Engineer: How does a helical minibinder grip a surface where aromatic rings, which favor burial, lie among carboxylates, which favor water? The target is a DUF7718 domain-containing protein from Halorubrum.

Target sequence: MTRQSDFEYVYEADRVGGVVFQIGARADPSTNNPESFAAILFFELADGSRIEVAKVDNAEHDEGEIHLDRFYRETGADIKDFEVPISNLWEAEDHLNEHARTYGQTYLKNHGKGLRDEG

Starting binder: SMTPEQQEELMERSQEFVERMIDLLAQLAKAGGEAAKETISQILGAYHQFRAFLLKLARKVAAQ

Co-folded model of the target and the binder:
Amino acid sequence: MTRQSDFEYVYEADRVGGVVFQIGARADPSTNNPESFAAILFFELADGSRIEVAKVDNAEHDEGEIHLDRFYRETGADIKDFEVPISNLWEAEDHLNEHARTYGQTYLKNHGKGLRDEG
Amino acid sequence: SMTPEQQEELMERSQEFVERMIDLLAQLAKAGGEAAKETISQILGAYHQFRAFLLKLARKVAAQ
């Protein structure tokens, strides 16, 4: 059910414990000219729901200040990290690829029990 | 240098990428409108997936 149009492209980053972790990228106007962008590490539940593990974007009102959302954290998952050495979309994807296994495993450790109840 | 296991994985993943790219390019040649956009999306996904594999492999080789 997840619409591919939400991302300009999506690809598999890693597989951990039977879970396929994917990276999706979107940008405006496009990933070839990313004035604003998001790169998201996620996986899908059996019902097609997308679960975000980590996200790098330069969202909006802070004039496109790049930050990392670390949704895999047990506490403080809603706190944005502006102290990352990431300057553009390519570096954002490289970061997520480099850490996909670790972030994914941490997410499953911290939040995996809740996923069983939902699926 | 790469281990035999790393060399085999590189060859396998390269072959998978080339085969998928050939299929996607054939699809693109026949596509119009929204179908072309979807095929381009899949081409970009395949490219980035292979690039990610290459970067991970390079880091492993540099660390050994």

Analyst: Every structure and binding verdict here is computed, and none is measured. The binder's second helix lies across a target strand, Glu8 to Glu12, and a helical patch bearing Trp90, Glu93, Asp94, Asn97 and Glu98. Each step alters the incumbent, the best binder so far.

Engineer: Take Leu44→Met with Gly45→Ala. Leu44 rests against target Tyr9, while Gly45 grazes target Tyr9, Val10 and Tyr11. What happens?

Analyst: Predicted affinity is lower. Both new residues keep the old contacts, and binder His48 gains a hydrogen bond to target Glu93. The contacts don't explain the loss, and neither replacement can be singled out.

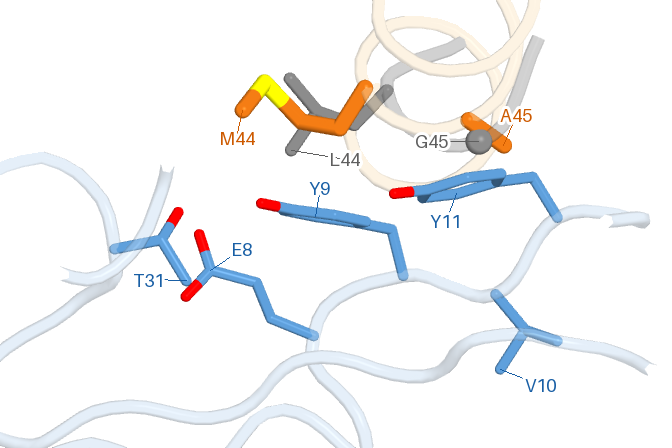
Leu44→Met and Gly45→Ala near target Tyr9, Val10 and Tyr11, with old side chains gray, new ones orange and target residues blue. Dashes in these pictures mark polar contacts in a single prediction; a bond that most other predictions lack is treated as absent in the text.

Engineer: What about Gln49→Met, where the glutamine leans on target Tyr11?

Analyst: Predicted affinity is essentially unchanged, so Gln49 stays. Methionine lies against the same ring, suggesting that this contact doesn't need an amide.

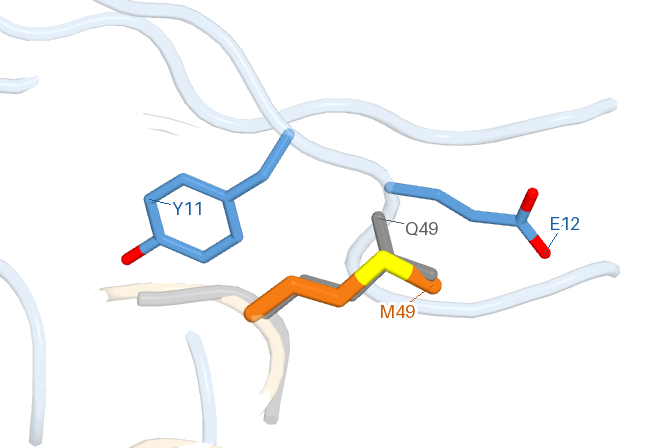
Gln49→Met beside target Tyr11 and Glu12.

Engineer: Ala52 touches target Asn97. How does Ala52→Phe fare?

Analyst: The design is more likely to bind, by the model, and becomes the incumbent. The ring reaches target Trp90, Glu93 and Asp94 as well as Asn97, and binder Leu55 now meets Trp90. Phenylalanine probably covers a stretch of helix that a methyl group leaves open.

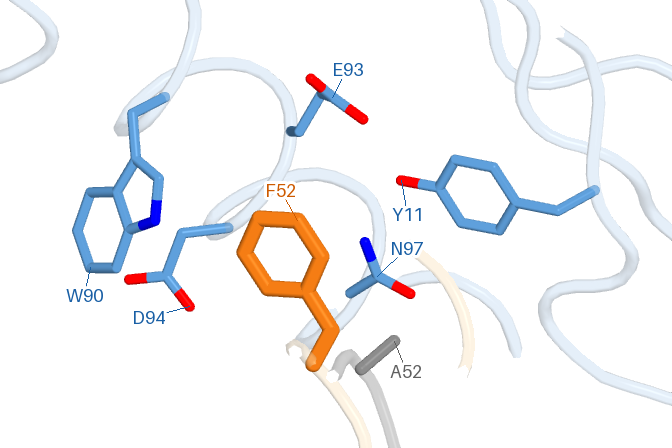
Ala52→Phe among target Tyr11, Trp90, Glu93, Asp94 and Asn97.

Engineer: Next come Glu12→Gln and Arg51→Met. The binder's Glu12, on its first helix, has no lasting target contact, and Arg51 lies against target Trp90.

Analyst: Predicted affinity is higher, and both are carried forward. Binder Gln12 also lacks a steady partner, while Met51 keeps the Trp90 contact. A neutral, flexible chain may suit the indole, but the credit can't be divided between the replacements.

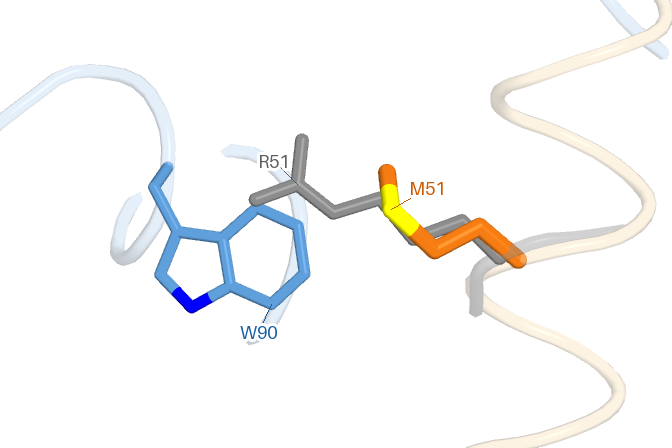
Arg51→Met beside target Trp90.

Engineer: And Gly45→Ile with His48→Phe? Gly45 skims the target strand, while His48 sits against target Tyr9 and Tyr11 and hydrogen-bonds to Tyr9.

Analyst: This variant is far less likely to bind, by the model. It has no reliable placement on the target, so there are no new contacts to read. Branched isoleucine may crowd the strand, and phenylalanine cannot make histidine's hydrogen bond; either could matter.

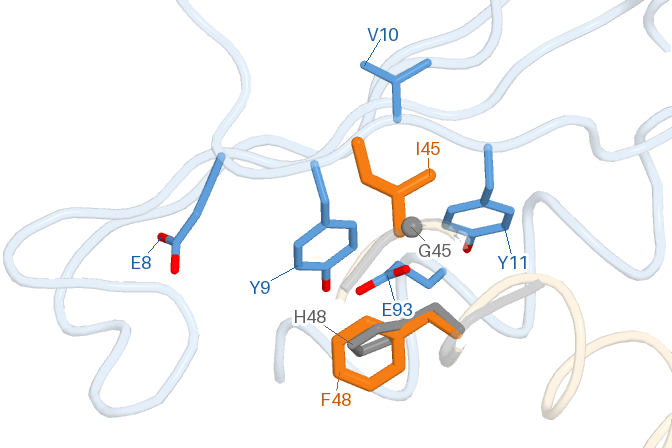
Gly45→Ile and His48→Phe, laid onto the earlier design's pose, near target Tyr9, Val10, Tyr11 and Glu93.

Engineer: Leu55 touches target Trp90. What does Leu55→Ser do?

Analyst: It leaves predicted affinity about level, and the incumbent keeps leucine. Serine gives up the indole and hydrogen-bonds to target Asp94, so a polar contact may be compensating for a nonpolar one.

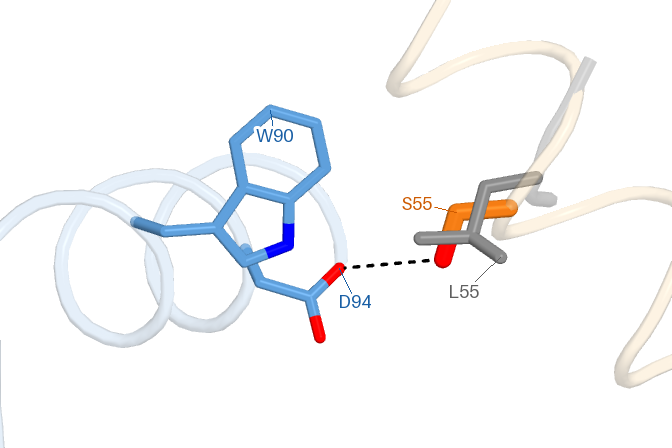
Leu55→Ser near target Trp90 and Asp94.

Engineer: Consider Asp23→Glu and Leu44→Lys. Asp23, on the first helix, has no steady target partner, and Leu44 rests on target Tyr9.

Analyst: Together they give higher predicted affinity and a new incumbent. Lys44 keeps the Tyr9 contact and adds a salt bridge to target Glu8, while binder Glu23 stays out of the interface. Binder His48 also gains contact with target Trp90 and a hydrogen bond to Glu93. Lysine plausibly offers its hydrocarbon stem to the ring and its charge to the acid, though the step doesn't isolate it.

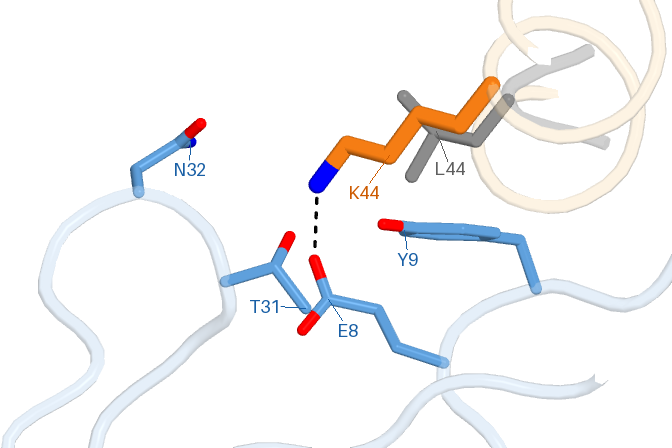
Leu44→Lys near target Glu8, Tyr9, Thr31 and Asn32.

Engineer: Gln49 now hydrogen-bonds to the backbone of target Glu12, besides touching Tyr11. What of Gln49→Arg?

Analyst: The design is about as likely to bind, by the model, so glutamine remains. Arginine lies along target Tyr11 and Glu12 without the backbone bond. As with methionine, a long chain against the ring seems sufficient.

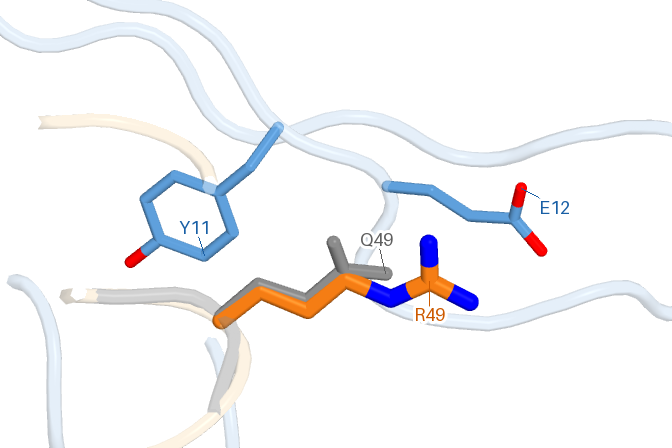
Gln49→Arg beside target Tyr11 and Glu12.

Engineer: Ser41 hydrogen-bonds to the backbone of target Glu8. How about Ser41→Tyr?

Analyst: Predicted affinity drops. Tyrosine spreads over target Gln4, Glu8, Tyr9 and Val10, but the hydrogen bond is gone. A short hydroxyl close to the backbone apparently serves better than broader contact.

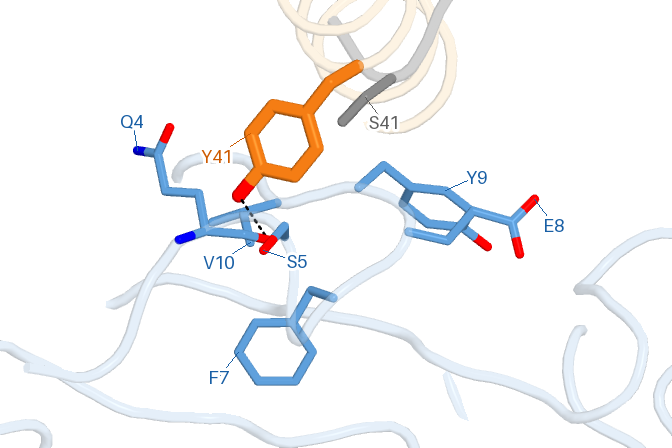
Ser41→Tyr near target Gln4, Glu8, Tyr9 and Val10.

Engineer: Suppose we pair Gln49→Asp with Phe52→Met. Gln49 holds target Tyr11 and the Glu12 backbone, and Phe52 covers target Trp90, Glu93, Asp94 and Asn97.

Analyst: Much lower predicted affinity follows. Asp49 keeps Tyr11 but loses the backbone bond. Met52 retains the ring's partners and adds target Tyr11, while binder Leu55 leaves Trp90. An acid near target Glu12 may be repelled, and a flexible chain may fit less snugly than a ring, but the effects aren't separated.

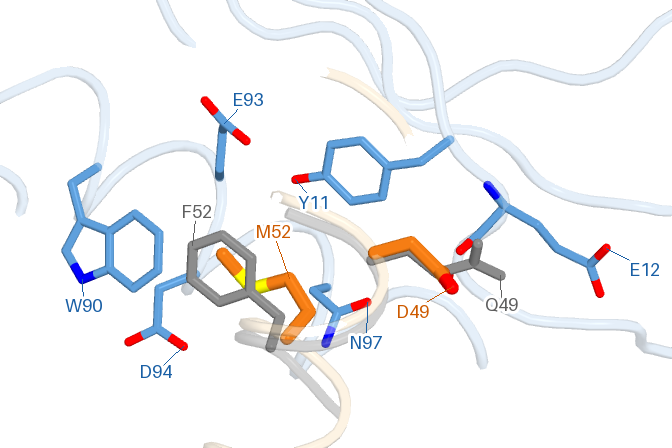
Gln49→Asp and Phe52→Met near target Tyr11, Glu12, Trp90, Glu93, Asp94 and Asn97.

Engineer: With Gln49 still on the target strand and Phe52 on the helical patch, what about Gln49→Arg plus Phe52→Tyr?

Analyst: By the model, that pair is less likely to bind. Arg49 forms a salt bridge with target Glu12. Tyr52 hydrogen-bonds to the target's Trp90 backbone but no longer nestles against that residue, and binder His48 loses Trp90 too. Since Arg49 alone makes little difference, suspicion falls on the added hydroxyl, which may displace the ring.

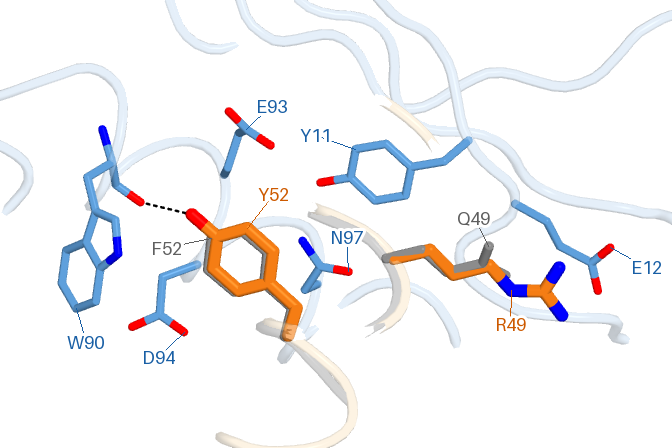
Gln49→Arg and Phe52→Tyr near target Tyr11, Glu12, Trp90, Glu93, Asp94 and Asn97.

Engineer: And Phe52→Leu alone, replacing the ring that spans target Trp90 to Asn97?

Analyst: Predicted affinity falls sharply. Leucine touches the same target residues plus Tyr11, but binder Lys56 loses its hold on target Asn97, including a backbone hydrogen bond. Being hydrophobic seems insufficient here; the ring's size and flatness probably help seat the neighboring helix turn too.

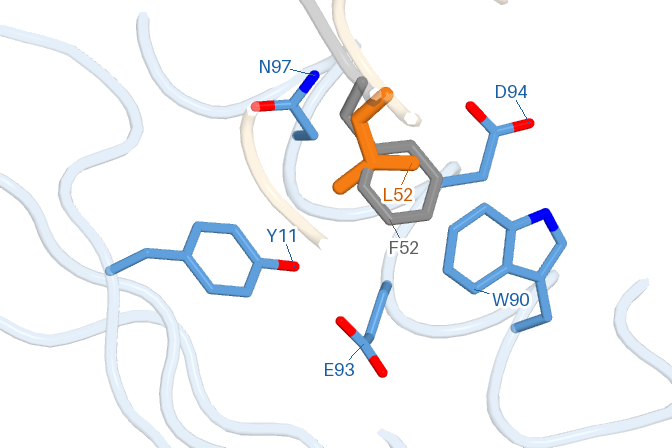
Phe52→Leu among target Tyr11, Trp90, Glu93, Asp94 and Asn97.

Engineer: Take Lys44→Ala with Lys56→Glu. Lys44 pairs with target Glu8 and touches Tyr9, while Lys56 lies against target Asn97 and bonds to its backbone.

Analyst: The result is lower predicted affinity. Ala44 still touches Tyr9 but has no salt bridge, and Glu56 trades Asn97 for a hydrogen bond to the target's Glu98 backbone. Both replacements make the binder more negative against an acidic surface, a plausible cost that can't be assigned to just one.

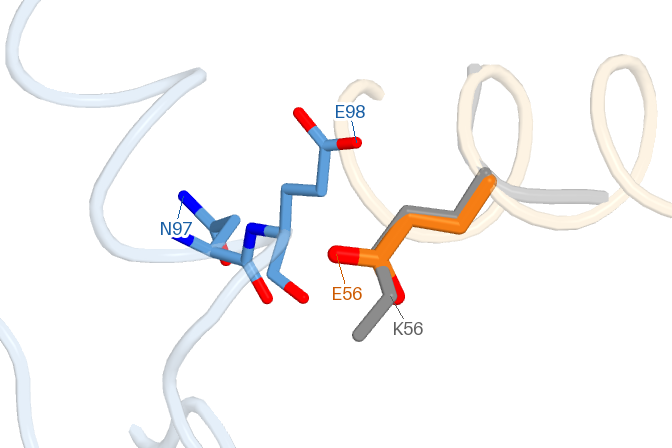
Lys56→Glu near target Asn97 and Glu98.

Engineer: What about Gln49→Tyr and Phe52→Ile, where the old residues meet target Tyr11 and Glu12, and the Trp90 patch, respectively?

Analyst: They leave the design much less likely to bind, by the model. Tyr49 touches Tyr11 and Glu12 without the backbone bond, and Ile52 keeps phenylalanine's partners. Target Trp90 gains binder Tyr47 but loses Leu55. The leucine result suggests that losing the ring hurts, though Tyr49 may contribute.

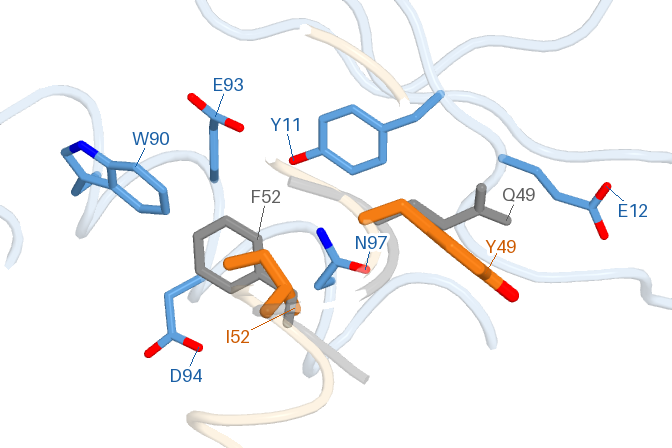
Gln49→Tyr and Phe52→Ile near target Tyr11, Glu12, Trp90, Glu93, Asp94 and Asn97.

Engineer: Now Gln49→Glu with Phe52→Arg. Gln49 bonds to the target's Glu12 backbone, and Phe52 lies against target Trp90, Glu93, Asp94 and Asn97.

Analyst: Predicted affinity is far lower. Arg52 forms a salt bridge with target Asp94, but Glu49 only brushes the strand. Binder His48 loses target Trp90 and its bond to Glu93, and binder Lys56 loses its bond to Asn97. The new charge pair apparently cannot offset that wider loosening.

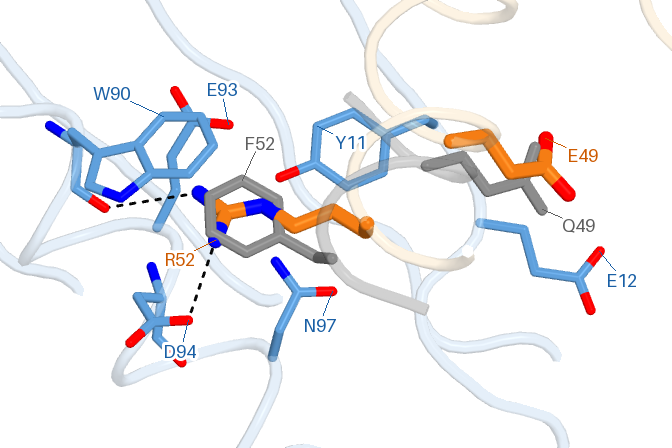
Gln49→Glu and Phe52→Arg near target Tyr11, Glu12, Trp90, Glu93, Asp94 and Asn97.

Engineer: How does Phe52→Arg do by itself, starting from the same ring on the target's Trp90 patch?

Analyst: It is less likely to bind than the incumbent, by the model. Arginine pairs with target Glu93 and Asp94 and bonds to the Trp90 backbone, but the pose shifts. Binder Ser41 and Gln42 engage target Val10, while Ser41 and Lys44 lose their bonds to target Glu8. Satisfying the helical acids seems to cost the original fit along the strand. The milder loss also suggests that Glu49 adds harm in the previous pair.

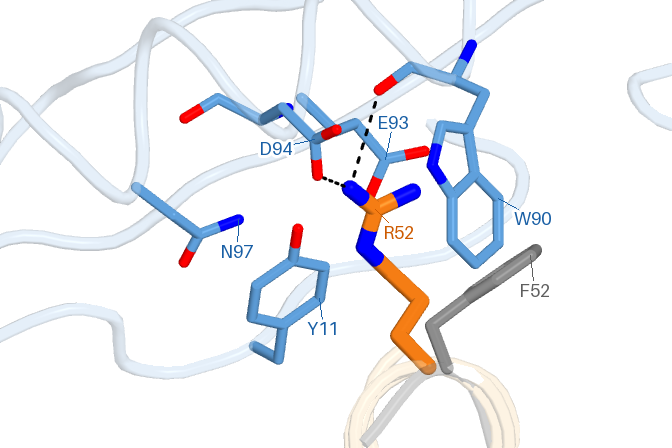
Phe52→Arg, with the old binder laid onto the new pose, near target Trp90, Glu93, Asp94 and Asn97.

Engineer: Gly45 only grazes target Tyr9, Val10 and Tyr11. What does Gly45→Gln bring?

Analyst: A steep fall in predicted affinity. Glutamine touches target Val10 and bonds to its backbone, and binder Lys44 gains a bond to target Thr31. However, binder Gln49 and Lys56 lose their backbone bonds to target Glu12 and Asn97. A side chain here may prop the helix away from the target, which also fits the losses in the pairs containing alanine and isoleucine.

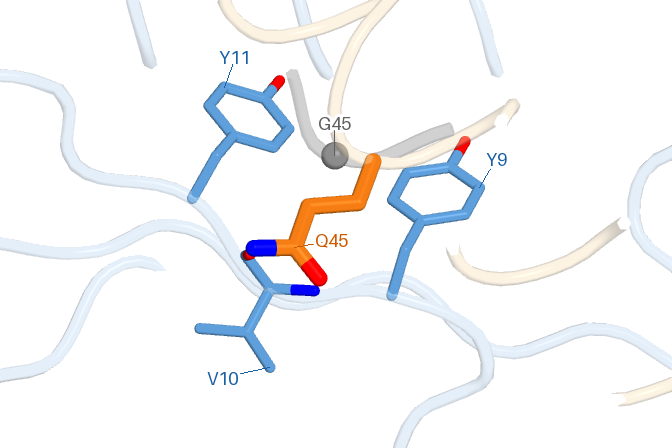
Gly45→Gln beside target Tyr9, Val10 and Tyr11.

Engineer: Which design comes out best overall?

Analyst: The one carrying Glu12→Gln, Asp23→Glu, Leu44→Lys, Arg51→Met and Ala52→Phe. Its predicted affinity is far higher than the starting binder's, and its modelled interface is confident.

Final binder: SMTPEQQEELMQRSQEFVERMIELLAQLAKAGGEAAKETISQIKGAYHQFMFFLLKLARKVAAQ

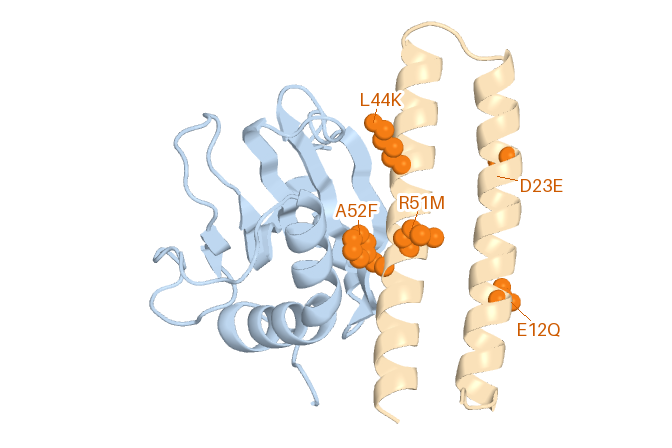
The whole final complex, with the target pale blue, the binder pale orange and side chains that differ from the start as orange spheres.

Engineer: So what does this target want from a binder?

Analyst: The predictions favor phenylalanine at binder position 52, against target Trp90, Glu93, Asp94 and Asn97, and glycine at 45, close to the strand. They favor a small hydrogen-bonding residue at 41 for the target's Glu8 backbone, and a long, positive chain at 44 for Glu8 and Tyr9.

Binder His48 links the target's strand tyrosines with Trp90 and Glu93, Lys56 holds target Asn97, and Arg59 pairs with target Asp94 and Glu98. These look worth keeping, though none is tested alone. Binder position 49 accepts glutamine, methionine or arginine, and 55 accepts leucine or serine.

The predictions argue against bulk at 41 or 45, against aliphatic, charged or hydroxyl-bearing substitutes for Phe52 and, more tentatively, against acids at 49 or 56. They also caution against gaining a hydrogen bond or salt bridge at the expense of the surrounding fit.